# Side-chain swaps in a nanobody against an arthropod GH18 domain-containing protein

The starting design is a 118-residue nanobody (VHH), modelled against a GH18 domain-containing protein from Arthropoda, possibly a single domain of it.

Target: MCSCDNTNLNHVLGIPFYGRTFTLATPQNNSFNAPTTGPGGAGPYTRSIGHLGYNEICENKSWDTKCCDKRMAPYAVNGNQWVGYDNEQSIKAKVEFIKSKGLGGAMVWAIETDDFRDVCGSGKYPLLNAINNALKG

Starting design: QVQLVESGGGLVQAGGSLRLSCAASGSTLSDYEVGWYRQAPGKERELVAAINPDGSLRYYADSVKGRFTISRDNAKNTVYLQMNSLKPEDTAVYYCAAHRPFSYYAYWGQGTQVTVSS

In silico complex, binder last:
């Protein structure tokens, strides 16, 4: 998972609420780090090749979702399409990391790609809420 | 490219109100998500409120719901945070941040101090 930010505010870790998509070279070889031939297709709301919002992933039941073991790096597979993203559990781990290393906090983008309509059943804004809950506790 | 300047902070009694402004120059904010963050001494920076580019979606942290309102005026290239019913716990430096979807960069202001006395 990659985050980029302007560090003039020192040690703030960016948490995107969207995944990066890739087209698998061989659909049967779909593990984390499987070979790819290029970016994945665009989603219906974000319409950006190589990206899917969390909302686009969680509401589309064709995605076979998986969670990495020790990396806490969720991914999903749909035919030759692959997406790496963050969910509530991986976000909790990232915020706990931020707190344990004394980083300045978390920055988020974008609220439009969280499940703001609660289509996926975990309440509205589940990723934002996961960040705020982990920062409290 | 985009430069953000916060204003409107200051010292206020508990129960009072302040309106923060985040004015942008160098480029328009109309395509940007803008968030207000705050950081008290010894604590992590936390998202307080955020607003999407056209203003149709707004998020508030639970600690400020019902008391704070985020808004934007794209014609004035400015995002606002109206803070009502202020509490000592709201004391912090408040920052605005702006980013486009899927960009590698976010722009931050230098912050404005809000101090709420009992």
């Amino acid at each position: 998972m990659c985050s980029c930010d302007n560090t003039n505010l020192n040690h703030v870790l960016g948490i995107p609420f969207y995944g990066r998509t890739f087209t698998l070279a061989t659909p049967q070889n779909n593990s984390f780090n499987a070979p790819t031939t290029g970016p994945g297709g665009a989603g219906p709301y974000t319409r950006s090749i190589g990206h899917l919002g969390y909302n686009e992933i969680c509401e589309n039941k064709s995605w076979d979702t998986k969670c990495c073991d020790k990396r806490m790096a969720p991914y999903a597979v749909n035919g030759n399409q692959w997406v790496g993203y963050d969910n509530e559990q991986s976000i909790k781990a990232k915020v706990e990391f931020i707190k344990s290393k004394g980083l300045g906090g978390a920055m988020v983008w974008a609220i439009e790609t969280d499940d703001f309509r609660d289509v996926c059943g975990s309440g509205k804004y589940p990723l934002l809420n996961a960040i705020n809950n982990a920062l409290k506790g | 490219q985009v430069q953000l300047v916060e204003s409107g902070g200051g010292l206020v009694q508990a129960g009072g109100s302040l309106r923060l402004s985040c004015a942008a120059s160098g480029s328009t904010l109309s395509d940007y998500e803008v968030g207000w963050y705050r950081q008290a001494p010894g604590k992590e920076r936390e998202l307080v409120a955020a607003i999407n580019p056209d203003g149709s979606l707004r998020y508030y942290a639970d600690s400020v719901k019902g008391r704070f309102t985020i808004s934007r005026d794209n014609a004035k290239n400015t995002v606002y945070l109206q803070m009502n019913s202020l509490k000592p716990e709201d004391t912090a430096v408040y920052y605005c941040a702006a980013h486009r979807p899927f960009s590698y960069y976010a722009y931050w202001g230098q912050g404005t101090q809000v101090t709420v006395s009992s």

The binder's framework and CDR3 lie along the target's M107–W109 strand. CDR1 and CDR2 meet the adjoining helix at target I111, and CDR2 extends to target Y125, L128 and N132. Numbering is sequential along each chain, without an antibody scheme.

All structures and binding outcomes here come from computation, not measurement. Each trial modifies the current lead, initially the starting design, and is compared with it.

## Trial 1: R58K

Binder R58, in CDR2, only grazes target I111 and Y125. With lysine, the ranking is essentially unchanged and the current lead stays. K58 makes a backbone hydrogen bond to target Y125, while binder W108 trades target L9 for V12. Keeping a long, positive side chain probably alters little.

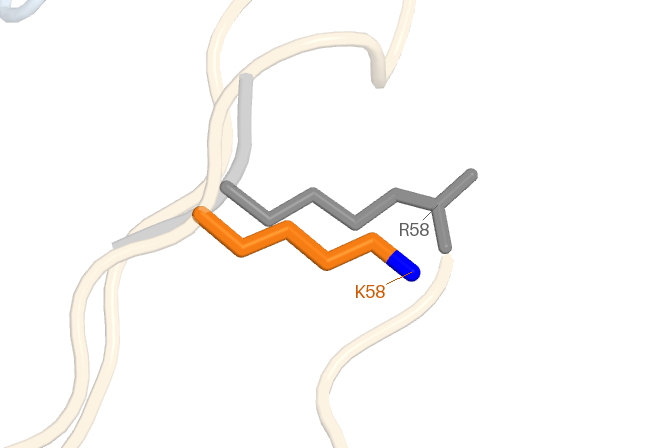
Close-up of R58K, with no target residue near enough to draw; close-ups show old side chains in gray, new ones in orange and target residues in blue. Throughout, dashed lines are the polar contacts of just the one model drawn; the description keeps to bonds found in a majority of the models.

## Trial 2: R100Y

In CDR3, binder R100 makes only marginal contact with target W109. Tyrosine here ranks far worse and is dropped. The variant cannot be placed reliably on the target, a result that arginine's sparse contact does not explain.

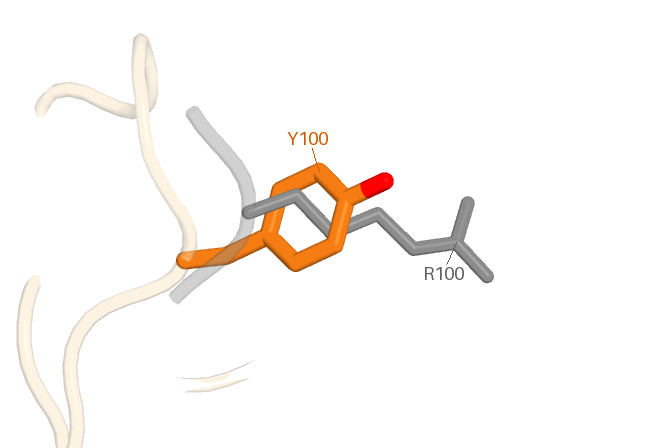
Close-up of R100Y, with no target residue near enough to draw.

## Trial 3: L57K+R100Y

Binder L57, in CDR2, rests against target E112 and F116, while binder R100 brushes target W109. The pair brings a large predicted loss and no dependable binding geometry, and is discarded. Because R100Y alone already causes a large loss, lysine's own effect cannot be read.

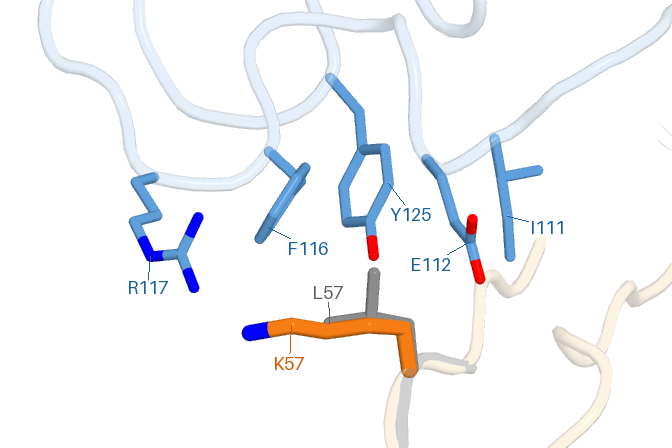
L57K overlaid on the earlier design's pose, with target I111, E112, F116, R117 and Y125.

## Trial 4: F102S

The ring of binder F102, in CDR3, nestles among target Y18, T46, S48 and H51. Serine is predicted to weaken binding and is not kept. The pose becomes uncertain, plausibly because a small hydroxyl side chain cannot cover the surface that the ring does.

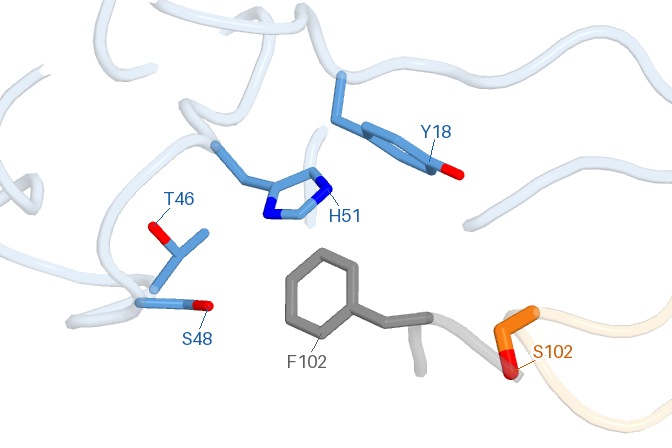
F102S with target Y18, T46, S48 and H51.

## Trial 5: H99D

Binder H99, in CDR3, lies against target M107 and W109 and hydrogen-bonds to the backbone of target V108. The aspartate variant is a much poorer predicted binder and is set aside. No reliable pose emerges; a short, charged side chain probably suits these nonpolar neighbors badly.

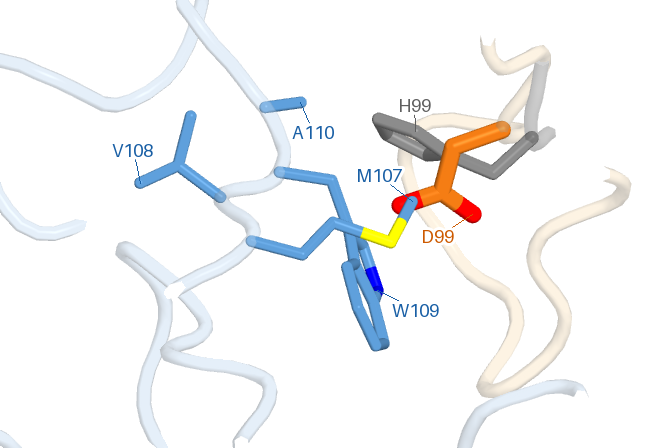
H99D overlaid on the earlier design's pose, with target M107, V108, W109 and A110.

## Trial 6: P53W+S56D

Both positions are in the binder's CDR2, where P53 skims target E112 and S56 has no consistent partner. The predicted effect is strongly negative, so neither swap is retained. Placement is uncertain. Losing proline's rigidity, adding bulk or introducing an acid near target E112 could each contribute, but this trial cannot separate them.

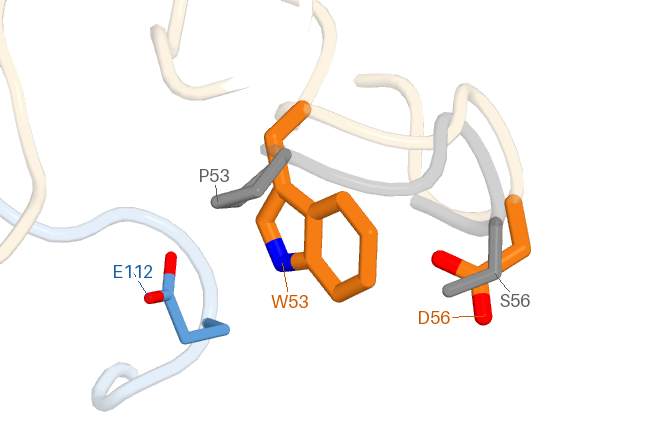
P53W+S56D with target E112.

## Trial 7: R100A

This swap cuts binder R100, at the fringe of target W109, back to a methyl group. It ranks far worse, gives no trustworthy pose and is dropped. Since both small and aromatic replacements do badly, arginine may support the loop's shape or charge balance, although the contacts do not show this.

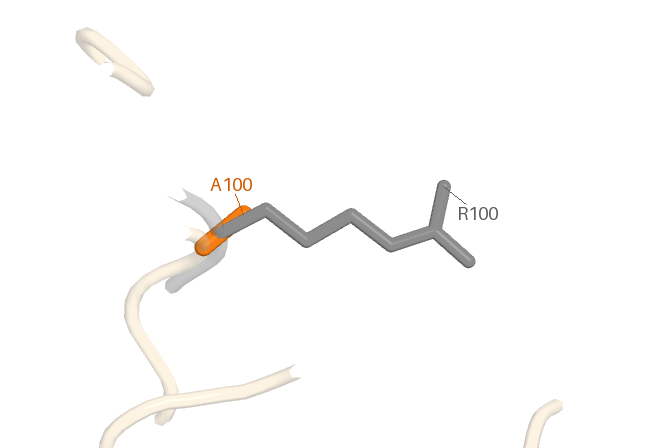
R100A overlaid on the earlier design's pose, with no target residue near enough to draw.

## Trial 8: E33K

Binder E33, in CDR1, contacts target A110 and I111 and hydrogen-bonds to the latter's backbone. Reversing its charge is predicted to weaken binding sharply, and the current lead stands. The complex is no longer confidently modelled. Glutamate can accept a hydrogen bond from a backbone NH, which lysine's side chain cannot, and that may account for the loss.

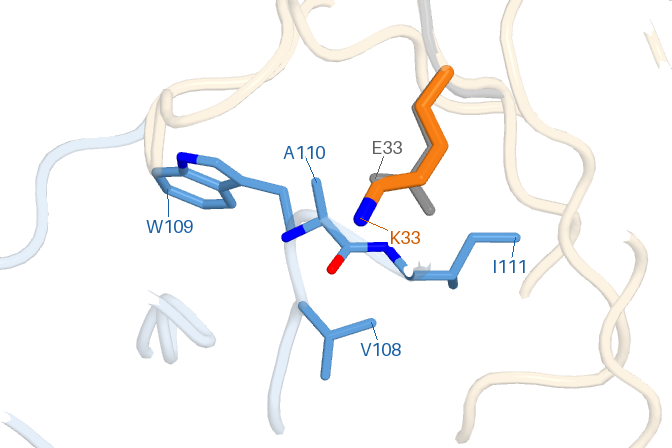
E33K overlaid on the earlier design's pose, with target V108, W109, A110 and I111.

## Trial 9: N52L

In CDR2, binder N52 touches target I111 and E112 and hydrogen-bonds to E112. Leucine produces a large predicted loss and is rejected. The variant has no well-defined placement. Leucine is similar in size but cannot donate a side-chain hydrogen bond, so the polar link probably matters.

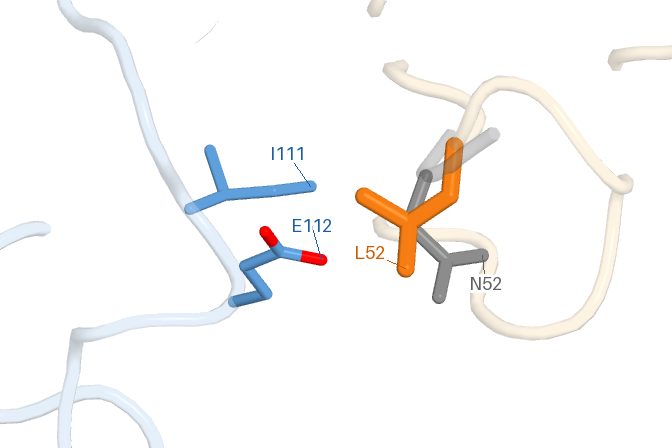
N52L with target I111 and E112.

## Trial 10: H99Q

Glutamine replaces binder H99, which sits against target M107 and W109 and bonds to the target V108 backbone. The variant ranks much worse and is not kept. Its pose is unreliable even though glutamine is neutral and can hydrogen-bond, suggesting that histidine's contact with the nonpolar surface counts for more than its polarity.

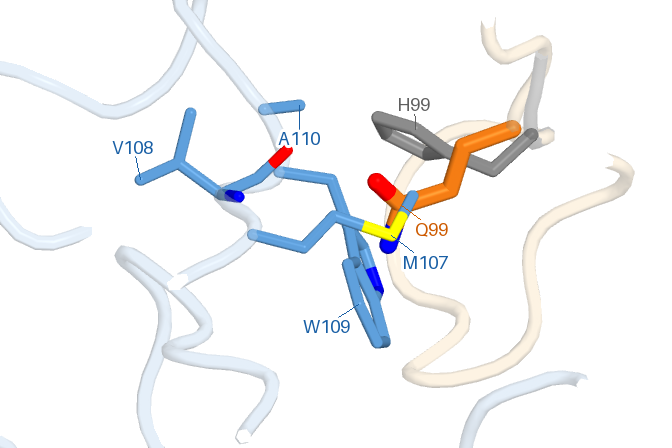
H99Q overlaid on the earlier design's pose, with target M107, V108, W109 and A110.

## Trial 11: R58T+Y105Q

Binder R58 lightly touches target I111 and Y125, and binder Y105, in CDR3, has no persistent target contact. Together the swaps give a predicted gain and form the current lead.

T58 makes a backbone hydrogen bond to target Y125, and Q105 still has no steady partner. Binder L57 gains contact with target I111, while binder W108 loses target L9. K58 made the same backbone bond without benefit, so that bond is an unlikely explanation, and neither swap can be credited alone.

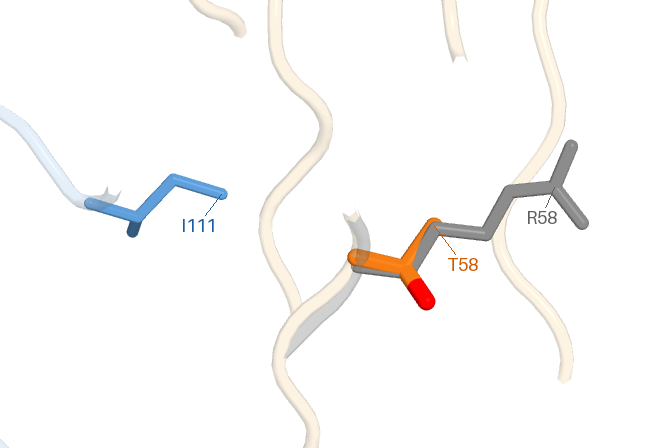
R58T with target I111.

## Trial 12: S103W

Binder S103, in CDR3, forms a backbone hydrogen bond to target W109. With tryptophan, the predicted effect is neutral and serine stays.

The backbone bond persists, suggesting that the bulky ring is simply accommodated. Binder L47 gains contact with target V108, and binder R100 gains a backbone bond to target W109. Meanwhile, binder A97 loses its contact with target M107, and binder H99 loses a hydrogen bond that it makes to target W109 in the current lead.

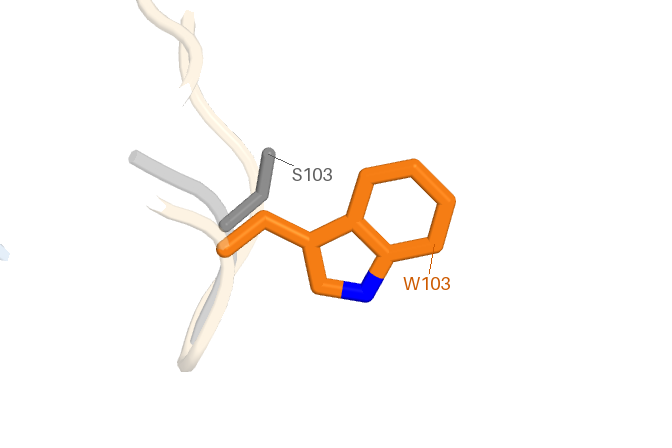
Close-up of S103W, with no target residue near enough to draw.

## Trial 13: A106D

The methyl group of binder A106, in CDR3, sits against target M107 and W109. Aspartate makes a far poorer predicted binder and is discarded. No convincing pose results, probably because the swap forces a larger, charged group against a hydrophobic surface.

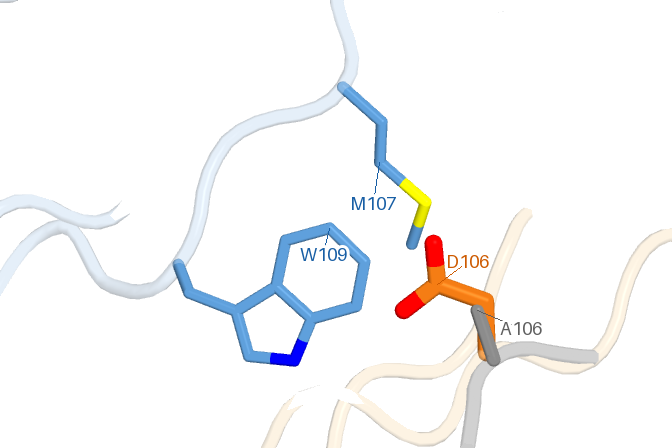
A106D overlaid on the earlier design's pose, with target M107 and W109.

## Trial 14: Y59T

Binder Y59, in CDR2, spans target I111, Y125 and L128 and hydrogen-bonds to target N132. Shortening it to threonine ranks far worse, leaving the current lead in place. The pose is uncertain. Threonine keeps a hydroxyl but probably lacks the reach to cover this patch or meet N132.

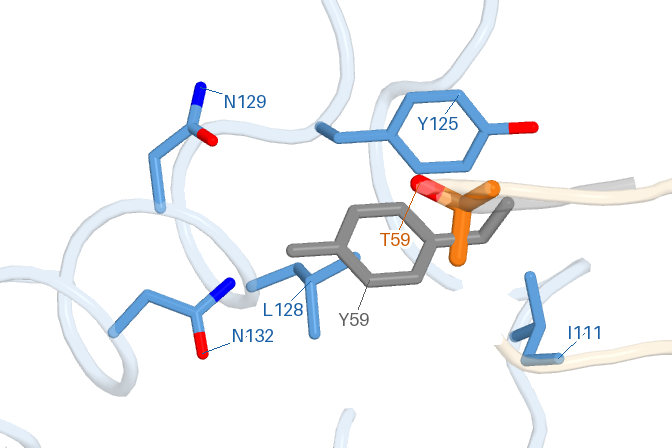
Y59T with target I111, Y125, L128, N129 and N132.

## Trial 15: H99M

In the current lead, binder H99 contacts target M107, W109 and A110 and hydrogen-bonds to target W109 and the V108 backbone. Methionine is predicted to strengthen binding and is carried forward.

M99 keeps contact with target M107 and W109 but makes neither hydrogen bond, and binder A97 loses touch with target M107. A flexible, nonpolar side chain probably fits this surface well, which is consistent with the losses for polar aspartate and glutamine.

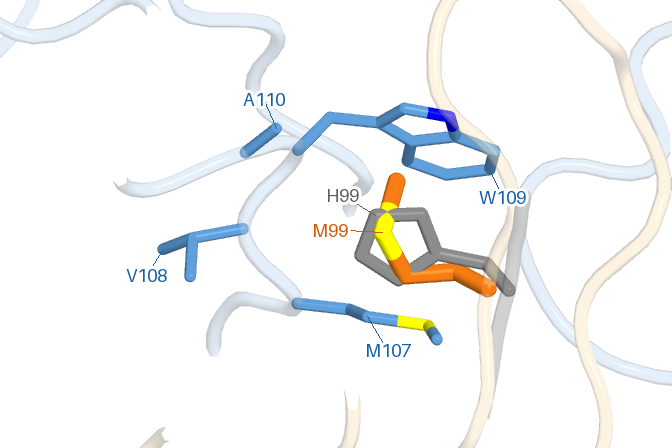
H99M with target M107, V108, W109 and A110.

## Trial 16: E33Y

Tyrosine replaces binder E33, which meets target A110 and I111 and bonds to the I111 backbone. The predicted effect is strongly negative, and glutamate is retained. The variant lacks a dependable pose. Taken with E33K, this suggests that the site needs the carboxylate's size and hydrogen-bonding geometry.

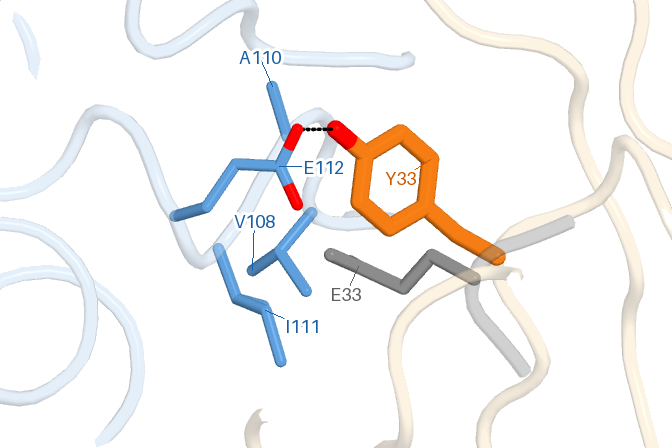
E33Y with target V108, A110, I111 and E112.

## Trial 17: S103G

Binder S103 engages target W109 through a backbone hydrogen bond. Removing its side chain gives a better predicted binder, which becomes the current lead. G103 keeps the same bond, so the contacts do not explain the gain. Glycine may allow a backbone conformation less accessible to serine or tryptophan.

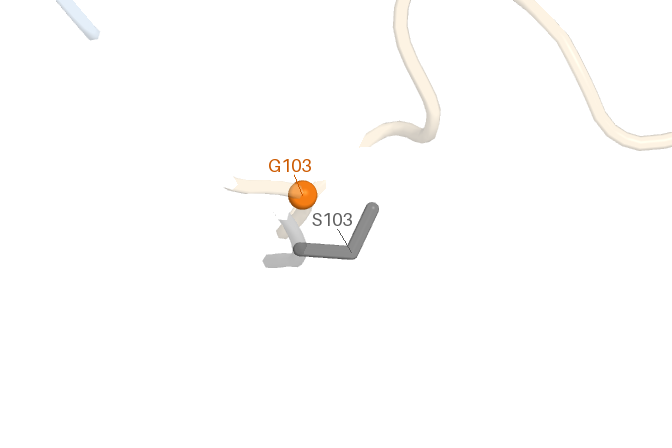
Close-up of S103G, with no target residue near enough to draw.

## Trial 18: L57Y

Binder L57 now fits against target I111, E112 and F116. The tyrosine variant ranks far worse and is dropped. It cannot be positioned with confidence, perhaps because a longer, rigid ring crowds a space that accommodates leucine.

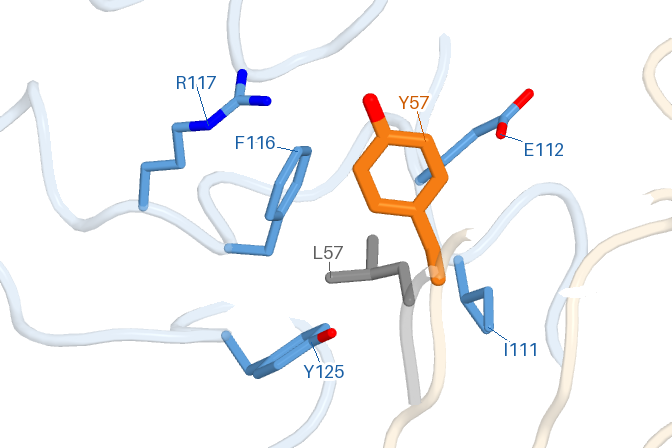
L57Y with target I111, E112, F116, R117 and Y125.

## The final design

The best design carries R58T+H99M+S103G+Y105Q. It ranks far better than the start, and its interface is predicted with confidence.

Final design: QVQLVESGGGLVQAGGSLRLSCAASGSTLSDYEVGWYRQAPGKERELVAAINPDGSLTYYADSVKGRFTISRDNAKNTVYLQMNSLKPEDTAVYYCAAMRPFGYQAYWGQGTQVTVSS

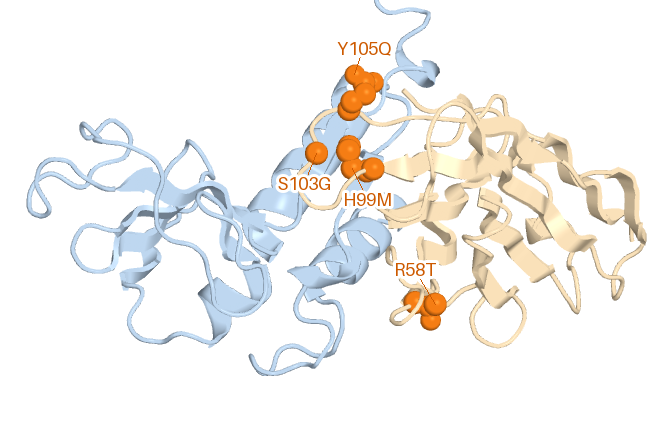
The final complex, with the target in pale blue, the binder in pale orange and side chains that differ from the start as orange spheres.

## What this target wants from a binder

Against target M107 and W109, the predictions favor nonpolar contact, with methionine at binder position 99 and alanine at 106. They disfavor aspartate at either position and glutamine at 99. Elsewhere in CDR3 they favor an aromatic F102 beside target Y18 and H51, glycine at 103, and retention of R100 despite its minimal contact.

Around target I111 and E112, the predictions favor the hydrogen-bonding side chains of binder E33 and N52, along with leucine at 57. Binder Y59 supplies both a ring for target Y125 and L128 and a hydroxyl for target N132. T58 and Q105 are supported only as a pair. Binder framework residues Y37, E44, R45 and W108 also contact the target but are untested.

The swaps to avoid, on these predictions, remove the polar links at binder positions 33 and 52, shrink the aromatics at 59 and 102, put tyrosine at 57, or combine P53W with S56D.